The target is an NTPase from a Nitrospirota bacterium; the chain shown may be one domain of it.
Target sequence: MAADEKQLCVICAWRGTCNKKFSGGGGESLHCVDFVRDVSLKPPAVIKKANILLTGMPGVGKTTLIVKLAAEMISQMRLRPGGFYTHETREGFFRSGFKIFSLDGREGVLADTKLDSPHKVGKYGVDVKALEDIGVASLEAAISNKDIDVIIIDEIGRMEAISQRFKDAVLAALNSPKIVVATIQHEGNGYIFQIKNREDVKLIEVTEENRGKLAGDILSMLT
Starting binder, a 63-residue minibinder: MSLEERIRRIVEREFREVIEDYFRKNPGATRSDFLDYMYYLAESPEQYRMLKRLLDEYEERNR
Both the structures and the outcomes below are computed with a structure prediction model, not measured, and real binding may differ.

Trial 1. True or false: compared with the best design so far, here the starting binder, the combination D33I, Y39G and Y48F changes binding to the target very little. D33 and Y39 sit on the binder's second helix, Y48 on its third. D33 makes only slight contact with the target's N189. Y39 lies against the target's P58, Q185 and H186 and hydrogen-bonds to K62. Y48 rests on M57, P58 and E187 and hydrogen-bonds to E187.

Prediction: False; binding deteriorates, and by a wide margin. The model cannot place this variant with confidence, so no new contacts can be read. One likely factor is that glycine has no side chain to replace the ring and hydroxyl of Y39, though the three swaps are not separated. The starting binder remains the best design so far.

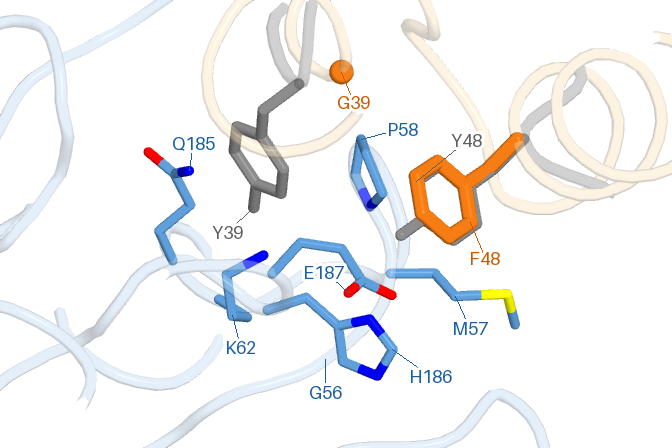
Y39G and Y48F laid onto the earlier design's pose, near the target's P58, K62, H186 and E187, with old side chains gray, new ones orange and target residues blue. The close-ups each come from a single predicted structure, whose polar contacts are dashed; the text follows the consensus of the predictions, so the two can differ.

Trial 2. Say we engineer I7L, Y40Q and A42R into the binder together. Gain, loss, or no real change in binding? I7, on the first helix, rests on the target's F93. Y40, on the second, hydrogen-bonds to R95 through its backbone, while its side chain lies among F98, V121, Y124 and M159. A42, in the loop after that helix, only grazes P58 and R95.

Prediction: Loss, a large one. Again the modelled pose is too uncertain to show what the new residues touch. Glutamine lacks the aromatic ring that Y40 sets among those target side chains, which may contribute, but the blame cannot be divided among the three. The starting binder is kept.

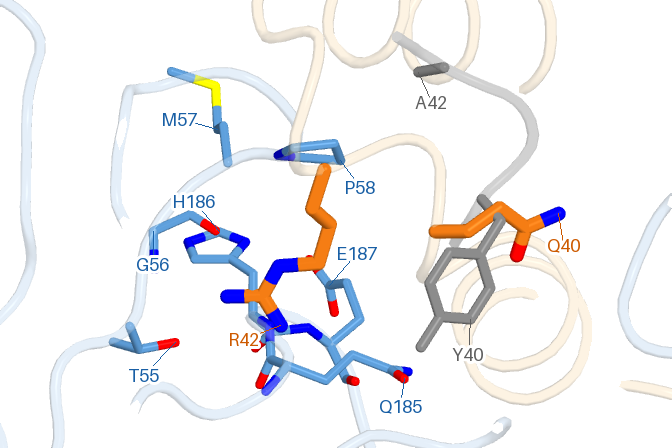
Y40Q and A42R laid onto the earlier design's pose, with the target's M57, P58, Q185 and H186 among the residues drawn.

Trial 3. Consider L35M, D36S and S44G. Do they raise, lower, or preserve binding to the target? L35 and D36 are neighbors on the second helix: L35 lies against the target's E187, and D36 hydrogen-bonds to Q185 and rests on G188. S44, in the loop, brushes P58 and G59.

Prediction: They lower it, plainly but not drastically. M35 still covers E187, and G44 still brushes P58 and G59. S36 reaches Q185 only through its backbone and leaves G188. Elsewhere, the binder's E43 gains contact with F94, and K52 loses its salt bridge with E187. The loss of aspartate's charged side chain is a plausible cause, not an isolated one. The starting binder still stands.

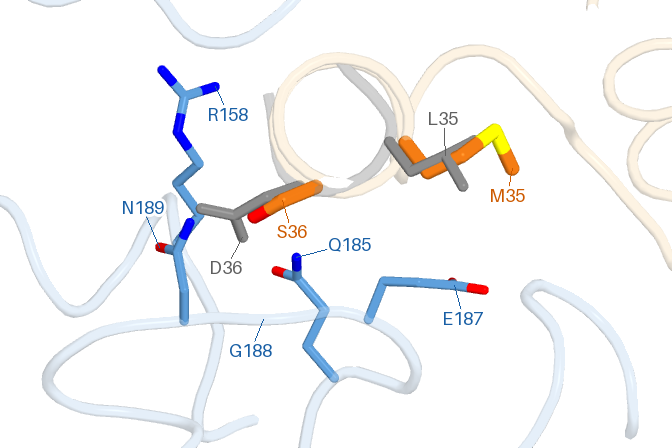
L35M and D36S beside the target's Q185, E187, G188 and N189.

Trial 4. Which better describes the variant with L3K, Y48W and E59L: a stronger binder than the best design so far, or a weaker one? L3, on the first helix, barely meets the target's F93. Y48, on the third, covers M57, P58 and E187 and hydrogen-bonds to E187. E59, farther along the third helix, has no steady contact with the target.

Prediction: A stronger binder, by a plain margin. K3 now lies against F93. W48 covers the same three residues without the hydrogen bond, and L59 still touches nothing steadily. The binder's D36 gains a hydrogen bond to the backbone of N189, and Y37 gains contact with K120 and V121; Y40 leaves V121, and K52 loses its salt bridge with E187. Tryptophan's larger aromatic surface may suit M57 and P58, but the swaps were not tested apart. All three carry forward.

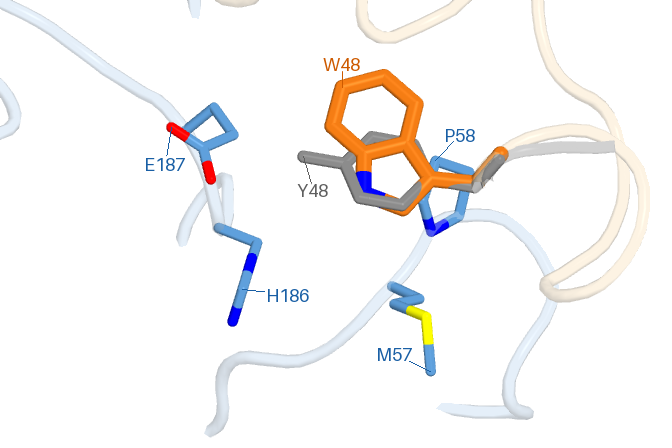
Y48W beside the target's M57, P58, H186 and E187.

Trial 5. True or false: relative to the best design so far, E14Q, S32G and A42L together would favor binding to the target. E14, on the first helix, lightly touches the target's K123. S32, on the second, hydrogen-bonds to N189. A42, in the loop, rests on P58.

Prediction: False; they would disfavor binding, strongly. The model finds no placement it trusts, so the new contacts are unknown. Glycine cannot offer the hydroxyl that S32 uses toward N189, which may be part of the cost; the other two swaps could matter as much. The trial 4 design remains the best.

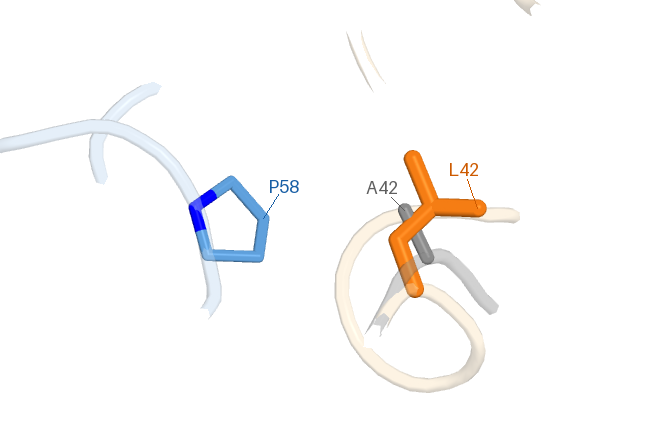
A42L beside the target's P58.

Trial 6. True or false: compared with the best design so far, Y40H alone changes binding to the target very little. Y40, on the second helix, hydrogen-bonds to the target's R95 through its backbone and to E155 through its side chain, and its ring lies against F98, Y124 and M159.

Prediction: False; binding improves, by a plain margin. H40 keeps both hydrogen bonds and its contacts with F98 and M159, giving up only Y124. Histidine is smaller than tyrosine yet still aromatic and polar, which may be why so much survives. The contacts do not explain why it does better. As a lone swap it earns the credit, and it carries forward.

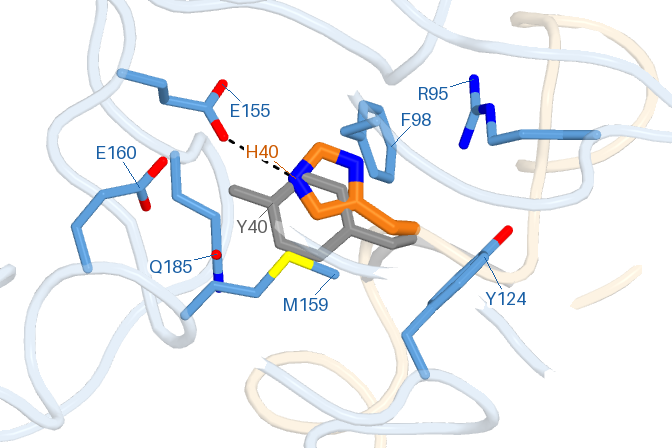
Y40H among the target's R95, F98, Y124, E155 and M159.

Trial 7. Say we engineer D36S, Y37Q and M38H, three neighbors on the second helix. Gain, loss, or no real change in binding? D36 forms a salt bridge with the target's R158, hydrogen-bonds to Q185 and to the backbone of N189, and rests on G188 and N189. Y37 covers K120, V121 and G122, hydrogen-bonds to the backbone of K120, and pairs backbone to backbone with G122. M38 lies against G122.

Prediction: Loss, a plain one. S36 keeps a backbone hydrogen bond to Q185 and makes one to R158, but the salt bridge and the bond to N189 are gone. Q37 keeps its backbone pairing with G122 and reaches V121 and R158, but leaves K120. H38 only skims G122. Serine has no charge to pair with R158, a likely part of the loss. The trial 6 design stays.

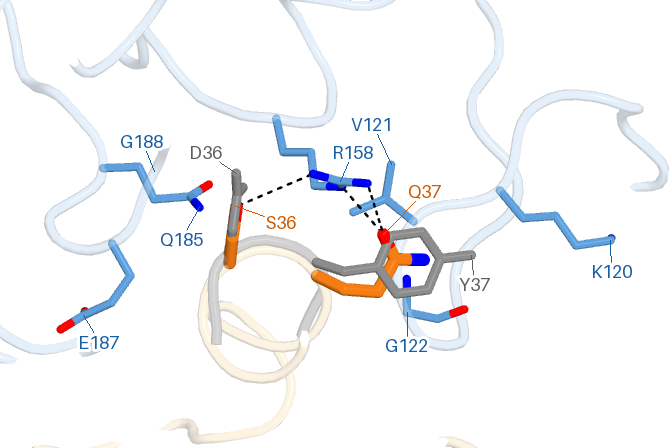
D36S and Y37Q beside the target's K120, V121, G122, R158 and Q185.

Trial 8. Consider K3W, S32Y and P45L. Do they raise, lower, or preserve binding to the target? K3, on the first helix, now touches the target's F93 only slightly. S32, on the second, hydrogen-bonds to N189. P45, on the third, lies against M57, G59, V60 and E208.

Prediction: They lower it, by a wide margin. No reliable pose emerges, so the new contacts stay unknown. Tyrosine is much larger than the serine it replaces beside N189 and may not fit there, but nothing separates its effect from the others. The best design so far is unchanged.

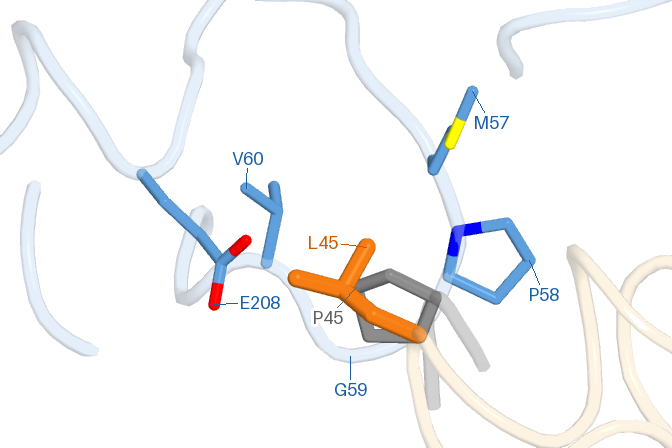
P45L beside the target's M57, G59, V60 and E208.

Trial 9. Which better describes the variant with R6Y, I10T and S44T: a stronger binder than the best design so far, or a weaker one? R6 and I10 are on the first helix; R6 has no steady contact with the target, and I10 barely meets F94. S44, in the loop, brushes P58 and G59.

Prediction: A stronger binder, by a plain margin. Y6 now rests on F93 and T10 on F94, while T44 touches P58 and G59 as lightly as serine did. An aromatic residue at 6 plausibly suits the aromatic F93, though the gain belongs to the group. All three swaps carry forward.

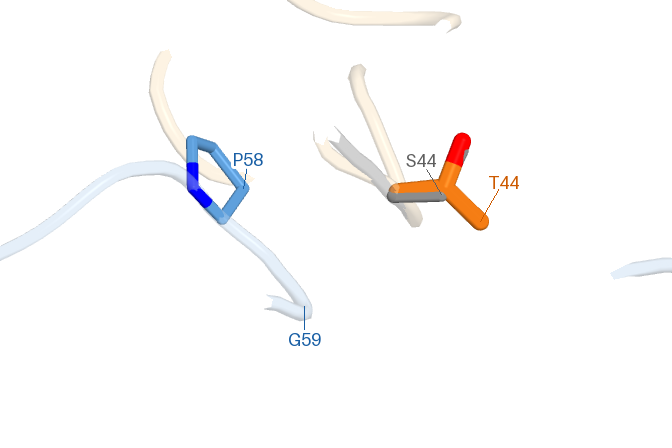
S44T beside the target's P58 and G59.

Trial 10. True or false: relative to the best design so far, M38H alone would favor binding to the target. M38, on the second helix, lies against the target's G122.

Prediction: False; binding would be essentially unaffected. H38 also lies against G122, and the only other change is that the neighboring Y37 leaves K120. Glycine has no side chain to favor one partner over the other, which may explain the tolerance. The swap is not carried forward.

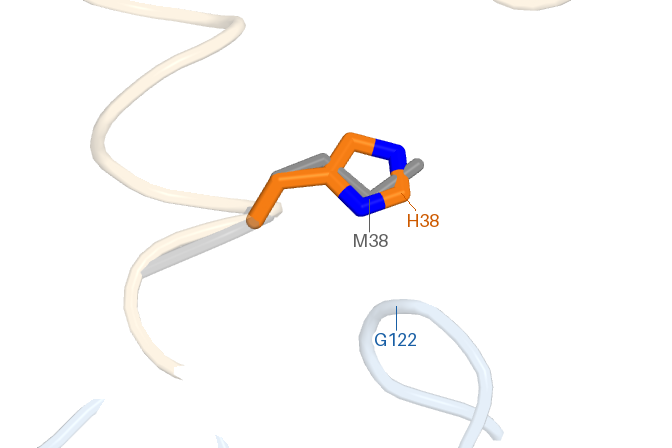
M38H beside the target's G122.

Trial 11. True or false: compared with the best design so far, Y39F, T44I and W48L together change binding to the target very little. Y39, on the second helix, covers the target's P58, Q185 and H186 and hydrogen-bonds to K62 and to the backbone of G56. T44, in the loop, skims P58 and G59. W48, on the third helix, lies against M57, P58 and E187.

Prediction: False; binding deteriorates sharply. The pose is not dependable enough to list new contacts. Phenylalanine keeps the ring at 39 but lacks the hydroxyl needed for the bonds to G56 and K62, a probable contributor among three untested suspects. The trial 9 design is retained.

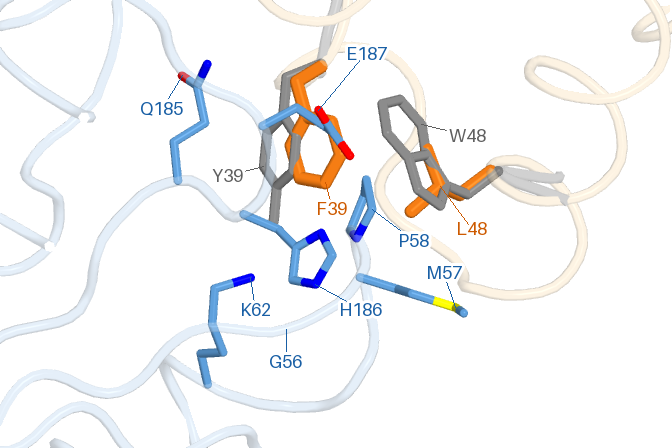
Y39F and W48L laid onto the earlier design's pose, near the target's G56, M57, P58, K62 and H186.

Trial 12. Say we engineer D36K into the binder by itself. Gain, loss, or no real change in binding? D36, on the second helix, forms a salt bridge with the target's R158, hydrogen-bonds to Q185 and to the backbone of N189, and rests on G188.

Prediction: Loss, a large one, and this swap alone accounts for it. K36 lies against E187 and G188 but makes none of the old polar contacts. Nearby, the binder's S32 and D33 lose their hydrogen bonds to N189, and Y37 loses its bond to the backbone of K120; Y39 gains contact with E187, and H40 with Y124. The likely reason is charge: lysine is positive, like R158. The aspartate stays.

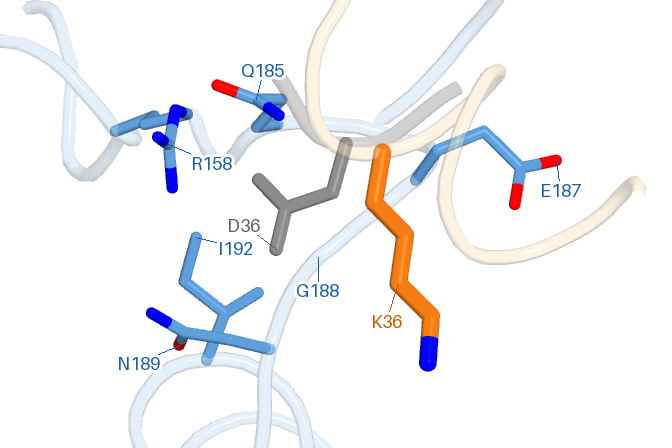
D36K beside the target's R158, Q185, E187, G188 and N189.

Trial 13. Consider Y6F, L41I and E43F. Do they raise, lower, or preserve binding to the target? Y6, on the first helix, rests on the target's F93. L41, on the second, lies against K123. E43, in the loop, forms a salt bridge with R90, hydrogen-bonds to the backbone of R95, and touches F94 and R95.

Prediction: They lower it, by a wide margin. The model gives no trustworthy pose to inspect. Phenylalanine at 43 has no negative charge for R90, which may weigh heavily, though the group was never split. The trial 9 design holds.

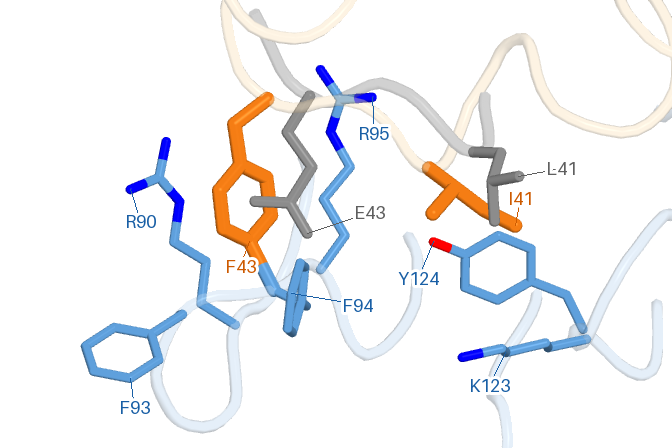
L41I and E43F among the target's R90, F94, R95 and K123.

Trial 14. Which better describes the variant with D33E, L35F and Y37A, all on the second helix: a stronger binder than the best design so far, or a weaker one? D33 hydrogen-bonds to the target's N189, and L35 lies against E187. Y37 covers K120, V121 and G122, bonds to the backbone of K120, and pairs backbone to backbone with G122.

Prediction: A weaker one, by a wide margin. E33 holds no steady contact, F35 still covers E187, and A37 merely grazes G122 and R158. The binder's S32 loses its bond to N189, and D36 loses its backbone bond to Q185 and its bond to the backbone of N189, while H40 gains contact with Y124. Alanine is probably too small to replace the tyrosine at 37, but the shares are unknown. None of these swaps is kept.

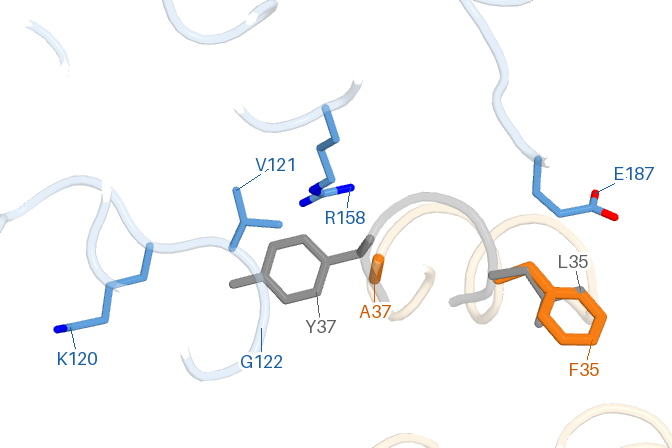
L35F and Y37A beside the target's K120, V121, G122, R158 and E187.

Trial 15. True or false: relative to the best design so far, L41D, P45N and W48M together would favor binding to the target. L41, on the second helix, lies against the target's K123. On the third, P45 rests on M57, G59, V60 and E208, and W48 on M57, P58 and E187.

Prediction: False; they would disfavor binding, strongly. With no settled pose, the new contacts cannot be described. Methionine lacks tryptophan's broad aromatic surface, a reasonable partial explanation that this trial cannot isolate. The trial 9 design is still the best.

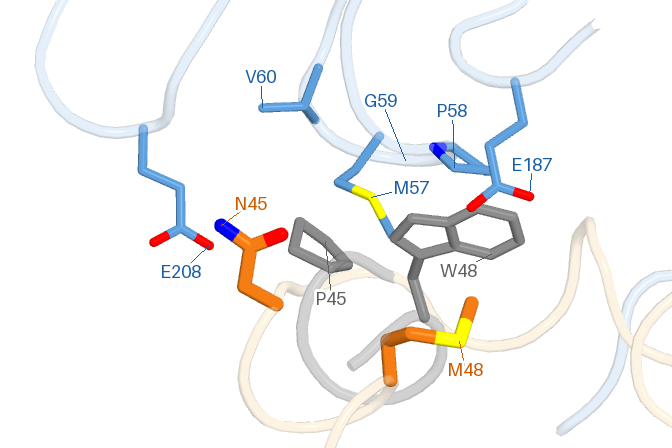
P45N and W48M beside the target's M57, P58, V60, E187 and E208.

Trial 16. True or false: compared with the best design so far, Y37H alone changes binding to the target very little. Y37, on the second helix, covers the target's K120, V121 and G122, bonds to the backbone of K120, and pairs backbone to backbone with G122.

Prediction: True. H37 gives up K120 but stays on V121, keeps the backbone pairing with G122, and adds a side-chain hydrogen bond to the backbone of G122. Histidine, like tyrosine, is aromatic and polar, so one set of contacts may offset the other. The tyrosine stays in the best design so far.

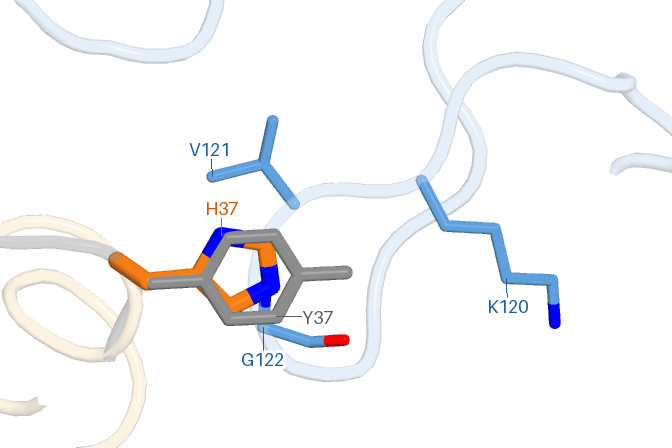
Y37H beside the target's K120, V121 and G122.

Trial 17. Say we engineer V18A, M38H and L41N into the binder. Gain, loss, or no real change in binding? V18, on the first helix, has no steady contact with the target. On the second, M38 lies against G122 and L41 against K123.

Prediction: Gain, a plain one. A18 still touches nothing steadily, and H38 only brushes G122. N41 lies against G122 and K123 and hydrogen-bonds to the backbone of K123. The binder's H40 adds a backbone bond to Y124; on the debit side, E14 loses a salt bridge with K123, and E43 comes near the like-charged E88. Asparagine's polar side chain, able to make a bond that leucine cannot, is a plausible source, but V18A was never tested alone. All three swaps carry forward.

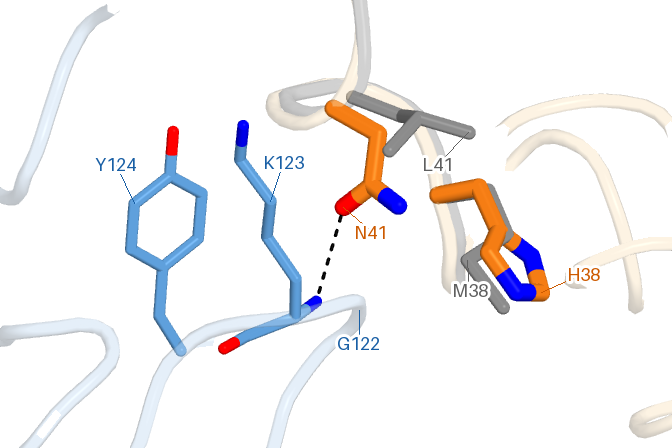
M38H and L41N beside the target's G122, K123 and Y124.

Trial 18. Consider H40F, N41Y and A42D. Do they raise, lower, or preserve binding to the target? H40, on the second helix, makes backbone hydrogen bonds to the target's R95 and Y124, bonds to E155 through its side chain, and lies against F98 and M159. N41 rests on G122 and K123 and bonds to the backbone of K123. A42, in the loop, covers P58.

Prediction: They lower it, by a wide margin. The modelled placement is too unsure to reveal new contacts. Phenylalanine is aromatic but has no polar group for E155, which may be one cause among three. The swaps are dropped.

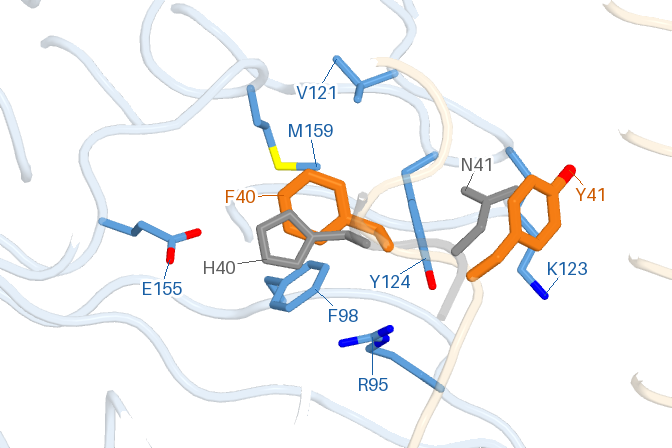
H40F and N41Y among the target's R95, F98, K123, E155 and M159.

The best design overall is therefore the one from trial 17, predicted to bind far better than the starting binder. It carries L3K, R6Y, I10T, V18A, M38H, Y40H, L41N, S44T, Y48W and E59L.
Final binder: MSKEEYIRRTVEREFREAIEDYFRKNPGATRSDFLDYHYHNAETPEQWRMLKRLLDEYLERNR

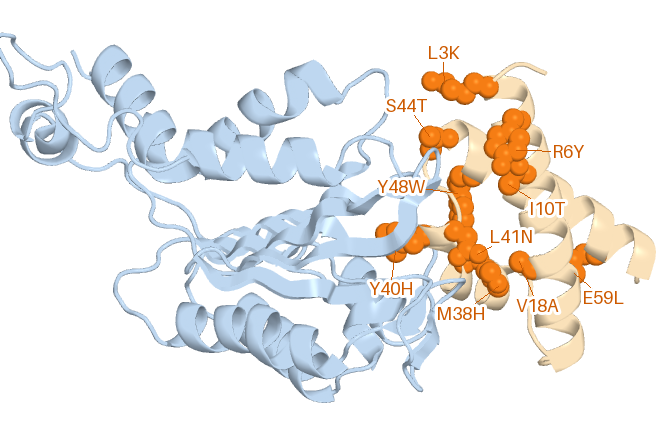
The whole final complex, with the target pale blue, the binder pale orange, and the side chains that differ from the start shown as orange spheres.

What does this target want from a binder? The predictions favor a second helix rich in side chains that are both aromatic and polar. Position 39 favors tyrosine, whose ring covers P58, Q185 and H186 while its hydroxyl serves K62 and G56; glycine and phenylalanine appeared only in losing groups. Position 40 favors histidine, which beat tyrosine on its own, beside F98, M159 and E155; glutamine and phenylalanine fell in losing groups. Position 37 accepts tyrosine or histidine about equally near V121 and G122, while glutamine and alanine came with losses.

Charge matters too. Position 36 favors aspartate near R158, Q185 and N189: lysine alone was very costly, and serine sat in two losing groups. Position 43 favors glutamate facing R90, though its one replacement, phenylalanine, was tested in company. Near N189, the serine at 32 and aspartate at 33 are best left alone, on similarly shared evidence.

On the third helix, position 48 favors a large aromatic residue over M57 and P58. Tryptophan arrived with a gain, while phenylalanine, leucine and methionine arrived with losses, always in company. P45 beside it, and A42 in the loop, were replaced only in losing groups, so keeping them is the cautious choice. On the first helix, tyrosine at 6 and threonine at 10 came with a gain near F93 and F94. Asparagine at 41 is promising beside K123, while position 38 tolerates methionine or histidine.

Above all, the predictions advise against putting positive charge at 36, and they give reason for caution about stripping the polar groups from 39 and 40 or the aromatic surface from 48.